# Reading a nanobody interface with a bacterial TRASH domain protein

The target, a bacterial TRASH domain-containing protein: MLKLIFLVGILYAFFKVWKFMKQIGGSVNRGLSEMENRQVDDIMIQDPVCKIYFPRREGFHLNDNGNNLYFCSKECRSRYLMDKNNV

The starting nanobody: QVQLQESGGGLVQAGGSLRLSCAASGQTSSINSMGWFRQAPGKEREFVALINLRGGRRYYADSVQGRFTISRDNAETTVYLQMNSLKPEDTAVYYCAATPSPSGHIREEDLYWGQGTQVTVSS

Predicted structure:
Amino acid sequence: MLKLIFLVGILYAFFKVWKFMKQIGGSVNRGLSEMENRQVDDIMIQDPVCKIYFPRREGFHLNDNGNNLYFCSKECRSRYLMDKNNV
Amino acid sequence: QVQLQESGGGLVQAGGSLRLSCAASGQTSSINSMGWFRQAPGKEREFVALINLRGGRRYYADSVQGRFTISRDNAETTVYLQMNSLKPEDTAVYYCAATPSPSGHIREEDLYWGQGTQVTVSS
Repeated sequence: MLKLIFLVGILYAFFKVWKFMKQIGGSVNRGLSEMENRQVDDIMIQDPVCKIYFPRREGFHLNDNGNNLYFCSKECRSRYLMDKNNV
Repeated sequence: QVQLQESGGGLVQAGGSLRLSCAASGQTSSINSMGWFRQAPGKEREFVALINLRGGRRYYADSVQGRFTISRDNAETTVYLQMNSLKPEDTAVYYCAATPSPSGHIREEDLYWGQGTQVTVSS
């Protein structure tokens, strides 16, 4: 009789802990899902020097006589300016 | 090894719509992003659109933003390009492309390529 009462108490405690842990896990997954549901559209453009494609937001801008150019790095922008002036 | 198969190309009148599909096969678990390039006769191949398969982030060329929409099939490694408000200058061979690279910086030489599908927009 006494051992049966202990077994029921232990099972009940284990069930409550397990149920509480599943409830915590659900909250973490919801937070991650909300972050993943943000879809962002962006513009991708080509560096005229190294020819790679990259997001325009990350680009280094140059206005070349009314032409808006974007570079993946300051080095590529500097290279372009050197080549243009190297005449 | 990754194989890409485009479909859905054809002839359409200006202002019309067309939907391209690209199915990837082989070692598709290595693919991070898929997208589309195009090449008109006598011109260099140019970027059109790309989707990151892990985060769903979408990228467009400025010339197609607002008219073209890239999407993916959640169950398979397949991407779609919905092309609306088509113009004669959209006429080109459209190539599906895929990359294992996780970076937002794409080298054309590192891409897997499909065979291409012709899209012709008549005025």

The site centres on target strands containing Ile43, Met44 and Ile52 through Pro55. Flanking helices supply acidic Asp41, Asp42 and Glu58, and basic Arg56 and Arg57. The nanobody meets this surface with CDR2, CDR3 and part of its framework. Numbering is sequential along each chain, rather than by an antibody scheme.

All structures and binding effects here come from computation, with nothing measured at the bench. Each variant mutates the template, the best nanobody so far, and is compared with it.

## Backbone pairing in CDR3 and CDR2

In what direction, if any, would I106F move predicted binding?

Result: It stays put. Binder Ile106 in CDR3 makes a backbone hydrogen bond with target Tyr53. Phenylalanine keeps it and rests against target Met44 and Tyr53, while binder His105 gains a hydrogen bond to target Glu58. The additions bring no clear benefit, so isoleucine stays.

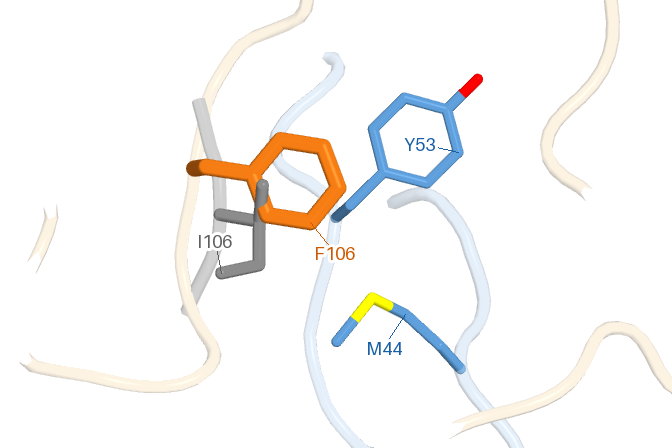
I106F beside target Met44 and Tyr53, with the old side chain gray, the new one orange and target residues blue. These views use one predicted model apiece and draw its polar contacts as dashes; a bond that most other predictions lack is treated as absent in the text.

How does predicted affinity change with R58G?

Result: It falls. Binder Arg58 in CDR2 forms a salt bridge with target Asp41 and backbone hydrogen bonds with target Val40 and Asp42. Glycine loses these and only grazes Asp42. Its flexibility may loosen the backbone pairing, and the mutation is dropped.

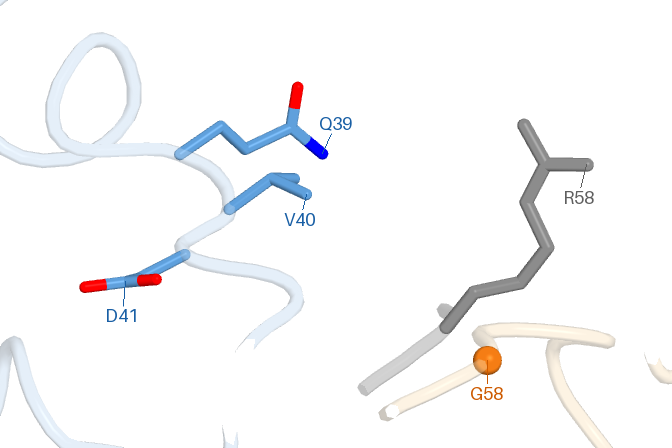
R58G near target Gln39, Val40 and Asp41.

Does the I106Y variant represent an improvement in predicted binding?

Result: No, a regression. Like phenylalanine, tyrosine keeps the backbone bond and lies against target Met44 and Tyr53, and binder Glu108 also reaches Tyr53. The contacts don't explain the loss, though the hydroxyl may be costly to bury. The template is unchanged.

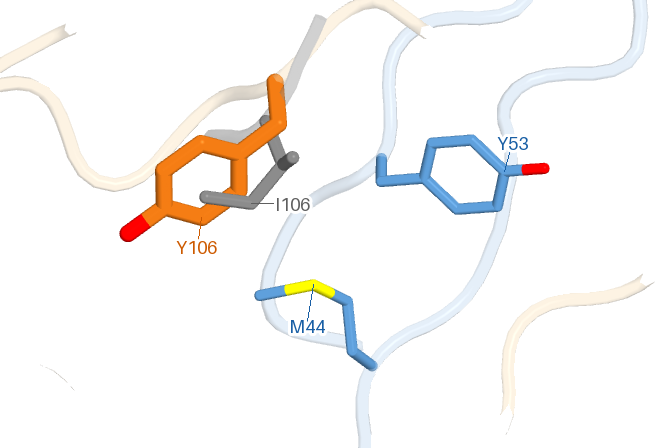
I106Y with target Met44 and Tyr53.

## Around target Pro55 and Asp42

Suppose someone swapped in G104R. Would that be a predicted upgrade?

Result: Yes, an upgrade. Binder Gly104 in CDR3 merely skims target Met44 and Tyr53 through Pro55. Arginine lies against Pro55 and forms a salt bridge with target Glu58. Its long chain probably fills unused space while delivering a complementary charge. This variant becomes the template.

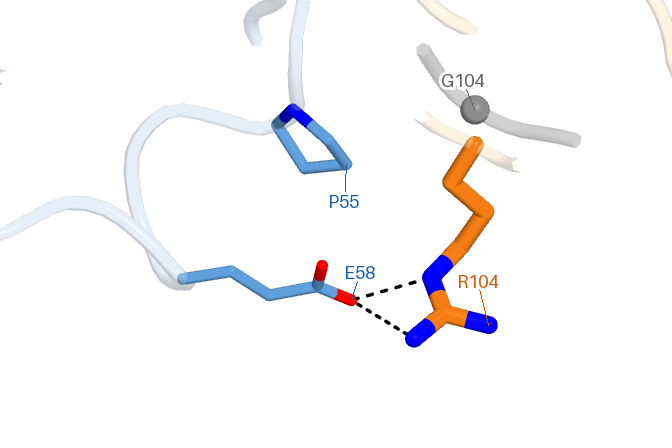
G104R with target Pro55 and Glu58.

Which way, if any, would Y59W move modelled binding?

Result: Neither way. Binder Tyr59 in CDR2 covers target Asp42, Met44 and Pro55, and the larger tryptophan covers the same residues. Binder Glu108 picks up a hydrogen bond to target Tyr53. Either ring seems to suit this patch, and the template keeps tyrosine.

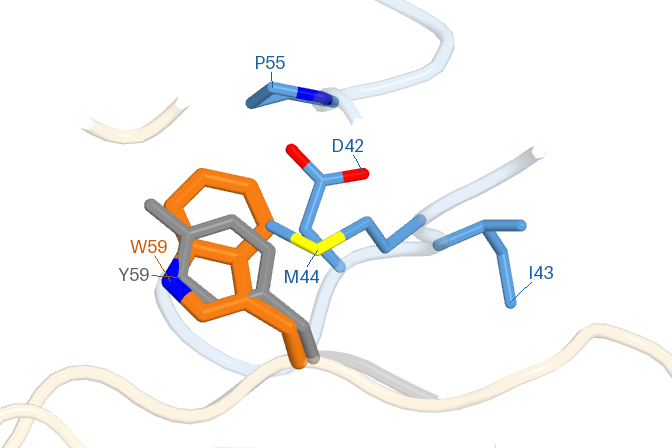
Y59W with target Asp42, Ile43, Met44 and Pro55.

What does G56Q do to predicted affinity?

Result: It holds steady. Binder Gly56 in CDR2 has no lasting contact with the target, and glutamine only brushes target Val40. Binder Leu50 slips off target Met44. The position looks too peripheral for glutamine to help, so glycine remains.

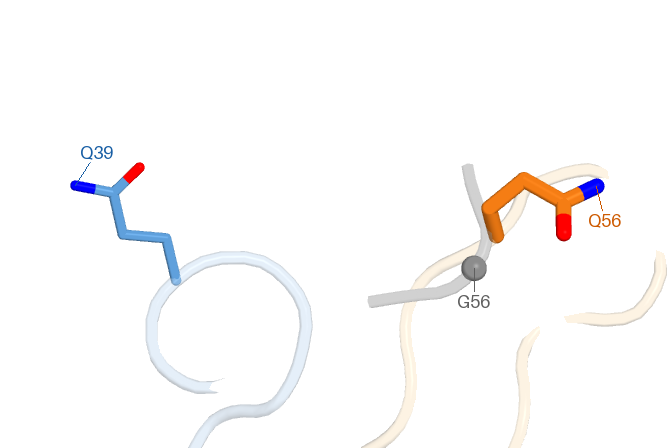
G56Q near target Gln39.

Is the H105I variant an improvement in computed binding?

Result: No, a step back. Binder His105 in CDR3 touches target Ile52 and Phe54, whereas isoleucine reaches only Ile52. Binder Leu50 also loses target Met44. A flat ring may fit here better than a branched chain, and histidine is retained.

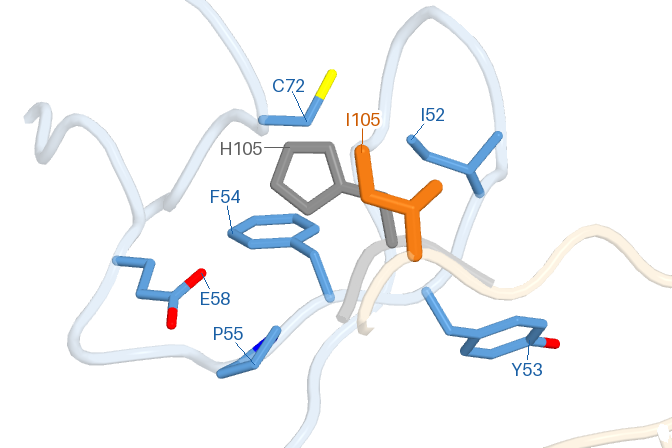
H105I with target Ile52, Tyr53, Phe54, Pro55, Glu58 and Cys72.

Would swapping in Y59P be an upgrade for predicted binding?

Result: No, a downgrade. Proline keeps target Asp42 and Met44 but cannot reach Pro55 as tyrosine does. Binder Arg58 loses its salt bridge to target Asp41, and binder Leu50 leaves Met44.

New hydrogen bonds, from binder Arg45 to target Tyr53 and binder His105 to target Glu58, don't compensate. Proline probably covers too little surface and may strain the neighbouring backbone, so it is discarded.

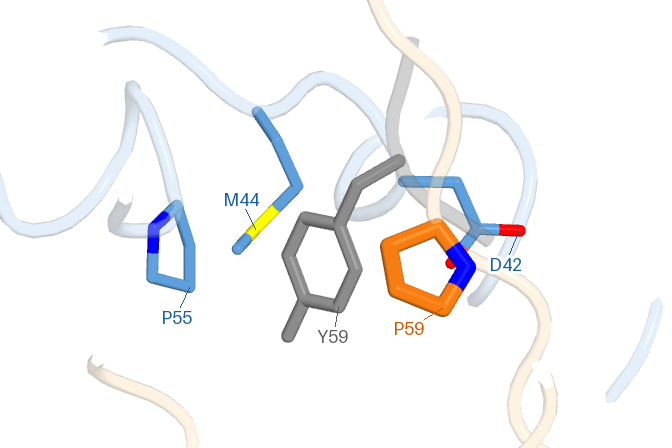
Y59P with target Asp42, Met44 and Pro55.

In what direction, if any, would R104L shift predicted binding?

Result: It stays level. Leucine gives up the salt bridge to target Glu58, keeps Pro55 and adds Met44. Binder Glu108 gains a hydrogen bond to target Tyr53, while binder His105 loses target Phe54. Nonpolar contact can apparently substitute for the charge pair, which suggests that covering Pro55 matters. Arginine stays in the template.

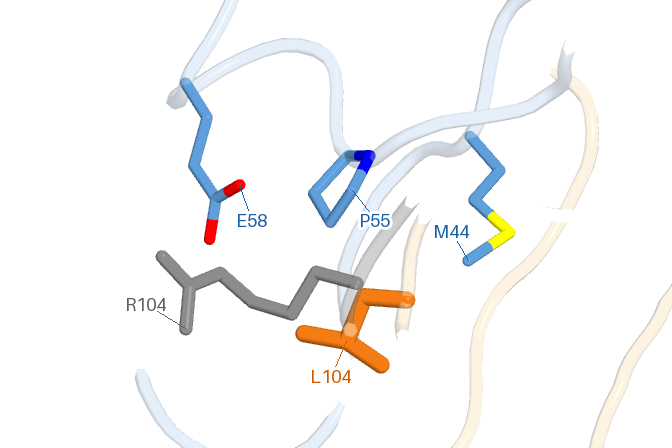
R104L with target Met44, Pro55 and Glu58.

## Across both loops

How does predicted affinity respond to L50W, R57E, Y59W and E108Q together?

Result: It rises. In CDR2, binder Trp50 gives up leucine's contact with target Met44, while Trp59 covers the same patch as tyrosine. Binder Arg57 has a salt bridge with target Asp42 but sits close to the target's own Arg57, and glutamate removes both the attraction and the repulsion. In CDR3, Gln108 settles against target Tyr53, which glutamate only grazes.

Binder Arg58 loses its salt bridge to target Asp41 and its backbone bond to Asp42, and binder Tyr60 leaves Asp41. Relieved repulsion or closer contact with target Tyr53 might outweigh those losses, but no single mutation can be credited, and Y59W alone is neutral. All four enter the template.

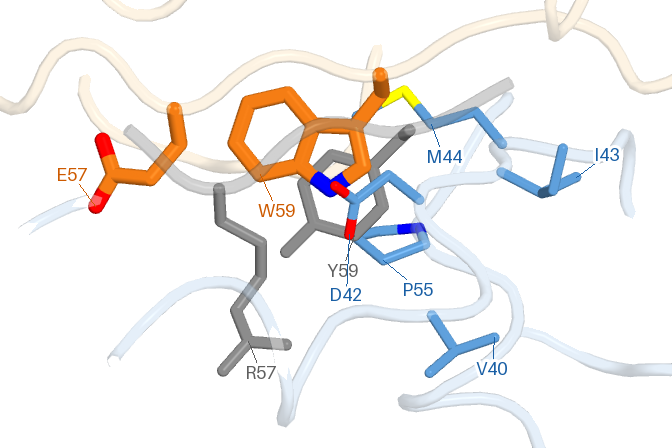
Y59W and R57E with target Val40, Asp42, Ile43, Met44 and Pro55.

Do W50D, R104Y, H105K and R107P together improve predicted binding?

Result: No, a large regression. The variant has no reliably modelled placement on the target, so its contacts cannot be read. In the template, binder Arg104 engages target Pro55 and Glu58, His105 meets Ile52 and Phe54, and Arg107 meets Ile52. Binder Trp50 makes no stable contact.

Rewriting so much of CDR3, with a proline next to the backbone bond at binder Ile106, could distort the loop. The blame cannot be apportioned, and none of the mutations is kept.

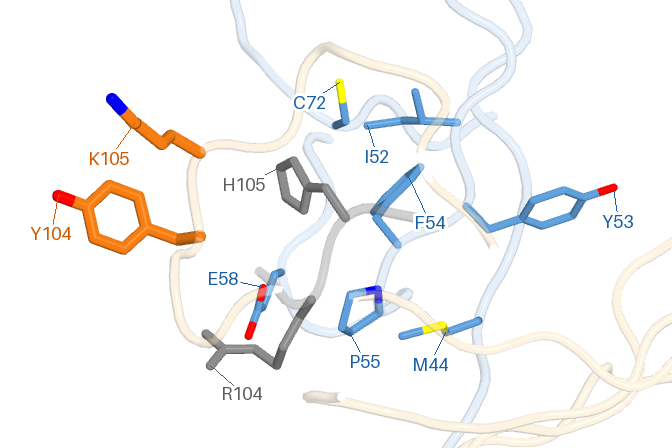
R104Y and H105K, laid onto the template's pose, with target Met44, Ile52 through Pro55, Glu58 and Cys72.

## CDR2 and the surface around target Met44

Suppose N52Y goes in. Is that an upgrade for modelled binding?

Result: Yes, an upgrade. Binder Asn52 in CDR2 makes no persistent contact, and tyrosine only brushes target Met44. However, binder Trp59 now also lies against target Arg57. The new ring may work indirectly, supporting the tryptophan in a useful position. This becomes the template.

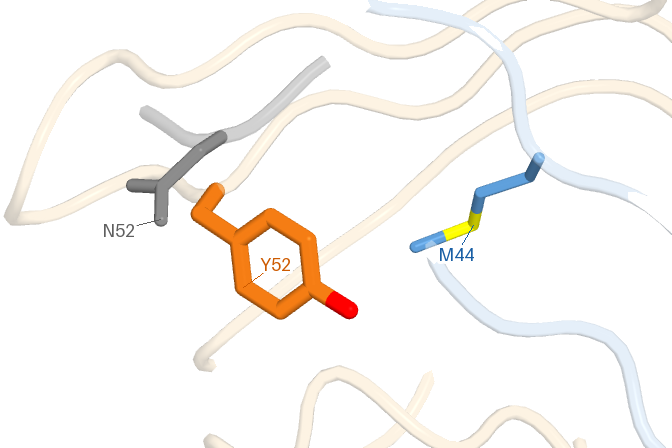
N52Y near target Met44.

Which way, if any, would R58I move predicted binding?

Result: No direction. In this template, binder Arg58 has already lost its salt bridge and only skims target Asp42, as does isoleucine. There seems little left to lose, in contrast to the setting in which R58G is tested. Arginine stays.

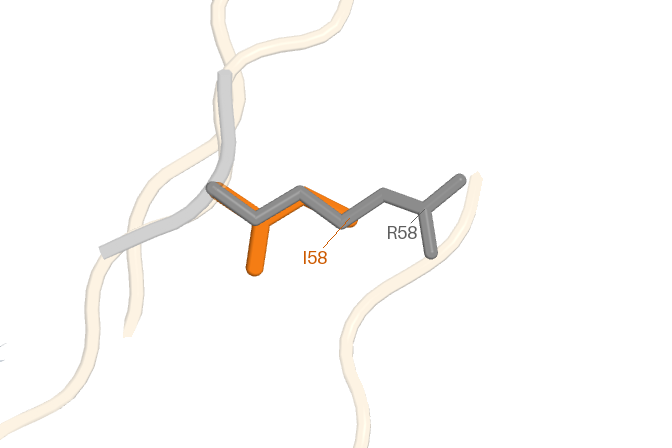
R58I, with no target residue close enough to draw.

What happens to predicted affinity with Y52E?

Result: It falls. Glutamate lacks tyrosine's light touch on target Met44. Binder Trp59 also loses target Arg57, and binder Asp62 leaves target Ile43. A flexible, charged chain probably cannot provide the ring's support, so tyrosine is kept.

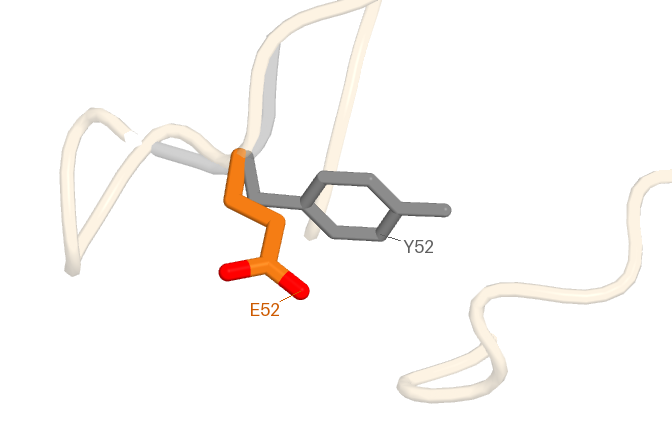
Y52E, with the template laid onto the variant's pose and no target residue close enough to draw.

Is the variant combining W59H, R104T, H105N and I106F a predicted improvement?

Result: No, a steep regression. Binder His59 keeps target Asp42, Met44 and Pro55 but loses Arg57, and binder Gln108 leaves target Tyr53.

Much else looks favorable. Binder Thr104 keeps target Pro55 and hydrogen-bonds to Glu58, Asn105 adds target Phe54 to Ile52, and Phe106 adds side-chain contact with target Tyr53. Binder Trp50 and Tyr52 settle against target Met44, and binder Glu57 pairs with target Arg57.

Smaller side chains at binder positions 59 and 104 may bury less surface, but the contacts don't account for so large a drop. The template stands.

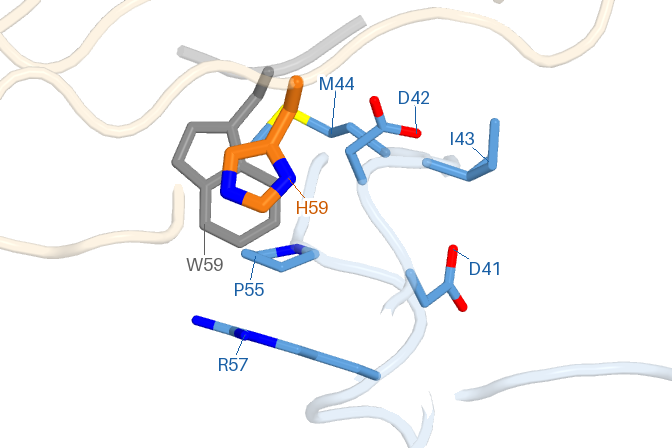
W59H with target Asp41 through Met44, Pro55 and Arg57.

Would swapping in Y52S be an upgrade for predicted binding?

Result: No, a downgrade. Serine loses the glancing contact with target Met44, and binder Trp59 again parts from target Arg57. Asparagine, glutamate and serine all lack that tryptophan contact, which supports the inference that tyrosine's bulk helps position its neighbour. Serine is not adopted.

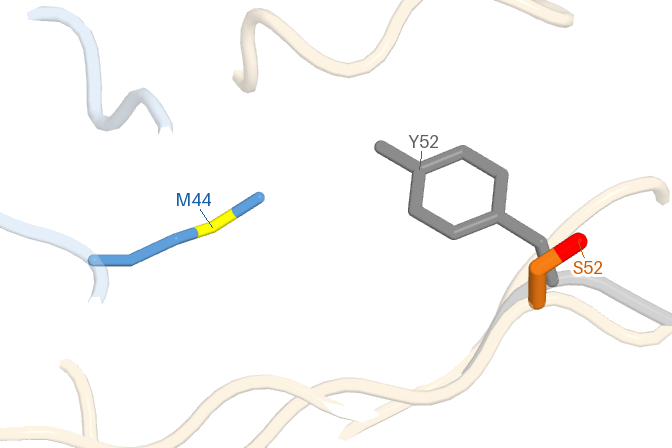
Y52S near target Met44.

## What this target wants

The best design overall carries L50W, N52Y, R57E, Y59W, G104R and E108Q. It is predicted to bind far better than the starting nanobody, with a confidently modelled interface.

Its sequence: QVQLQESGGGLVQAGGSLRLSCAASGQTSSINSMGWFRQAPGKEREFVAWIYLRGGERWYADSVQGRFTISRDNAETTVYLQMNSLKPEDTAVYYCAATPSPSRHIRQEDLYWGQGTQVTVSS

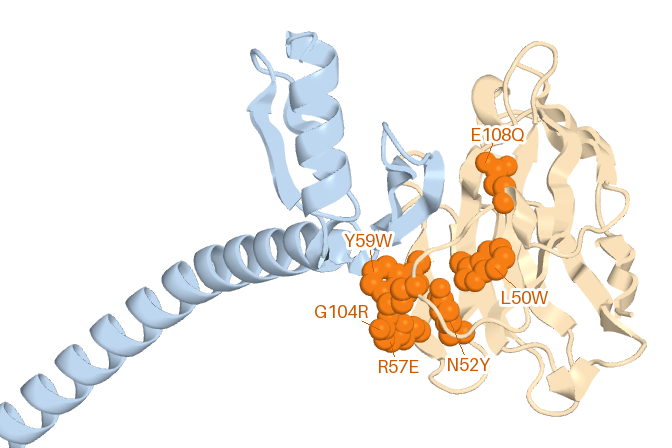
The final complex, with the target pale blue, the binder pale orange and side chains that differ from the start as orange spheres.

The predictions favor backbone pairing surrounded by broad side-chain contact. Binder Tyr60 hydrogen-bonds to the backbone of target Asp42 and Met44, and binder Ile106 to that of target Tyr53. Framework Phe37 and Phe47 cover target Tyr53, with Phe47 also on Met44, while framework Asp62 and Gln65 meet target Ile43. These framework positions are untested by mutation.

In CDR2, the models prefer a large aromatic at 59 over target Met44 and Pro55, with tyrosine at 52 apparently supporting it. In CDR3, they favor a substantial side chain at 104 against target Pro55, with arginine and leucine about equal. Binder His105 and Arg107 cover target Ile52, and Gln108 meets target Tyr53.

The predictions argue against proline at binder position 59, serine or glutamate at 52, isoleucine at 105, tyrosine at 106, and glycine at 58 while that residue pairs with the target. Both variants that rewrite most of binder positions 104 to 107 fare very poorly. Extra contacts alone are no guarantee of better predicted binding.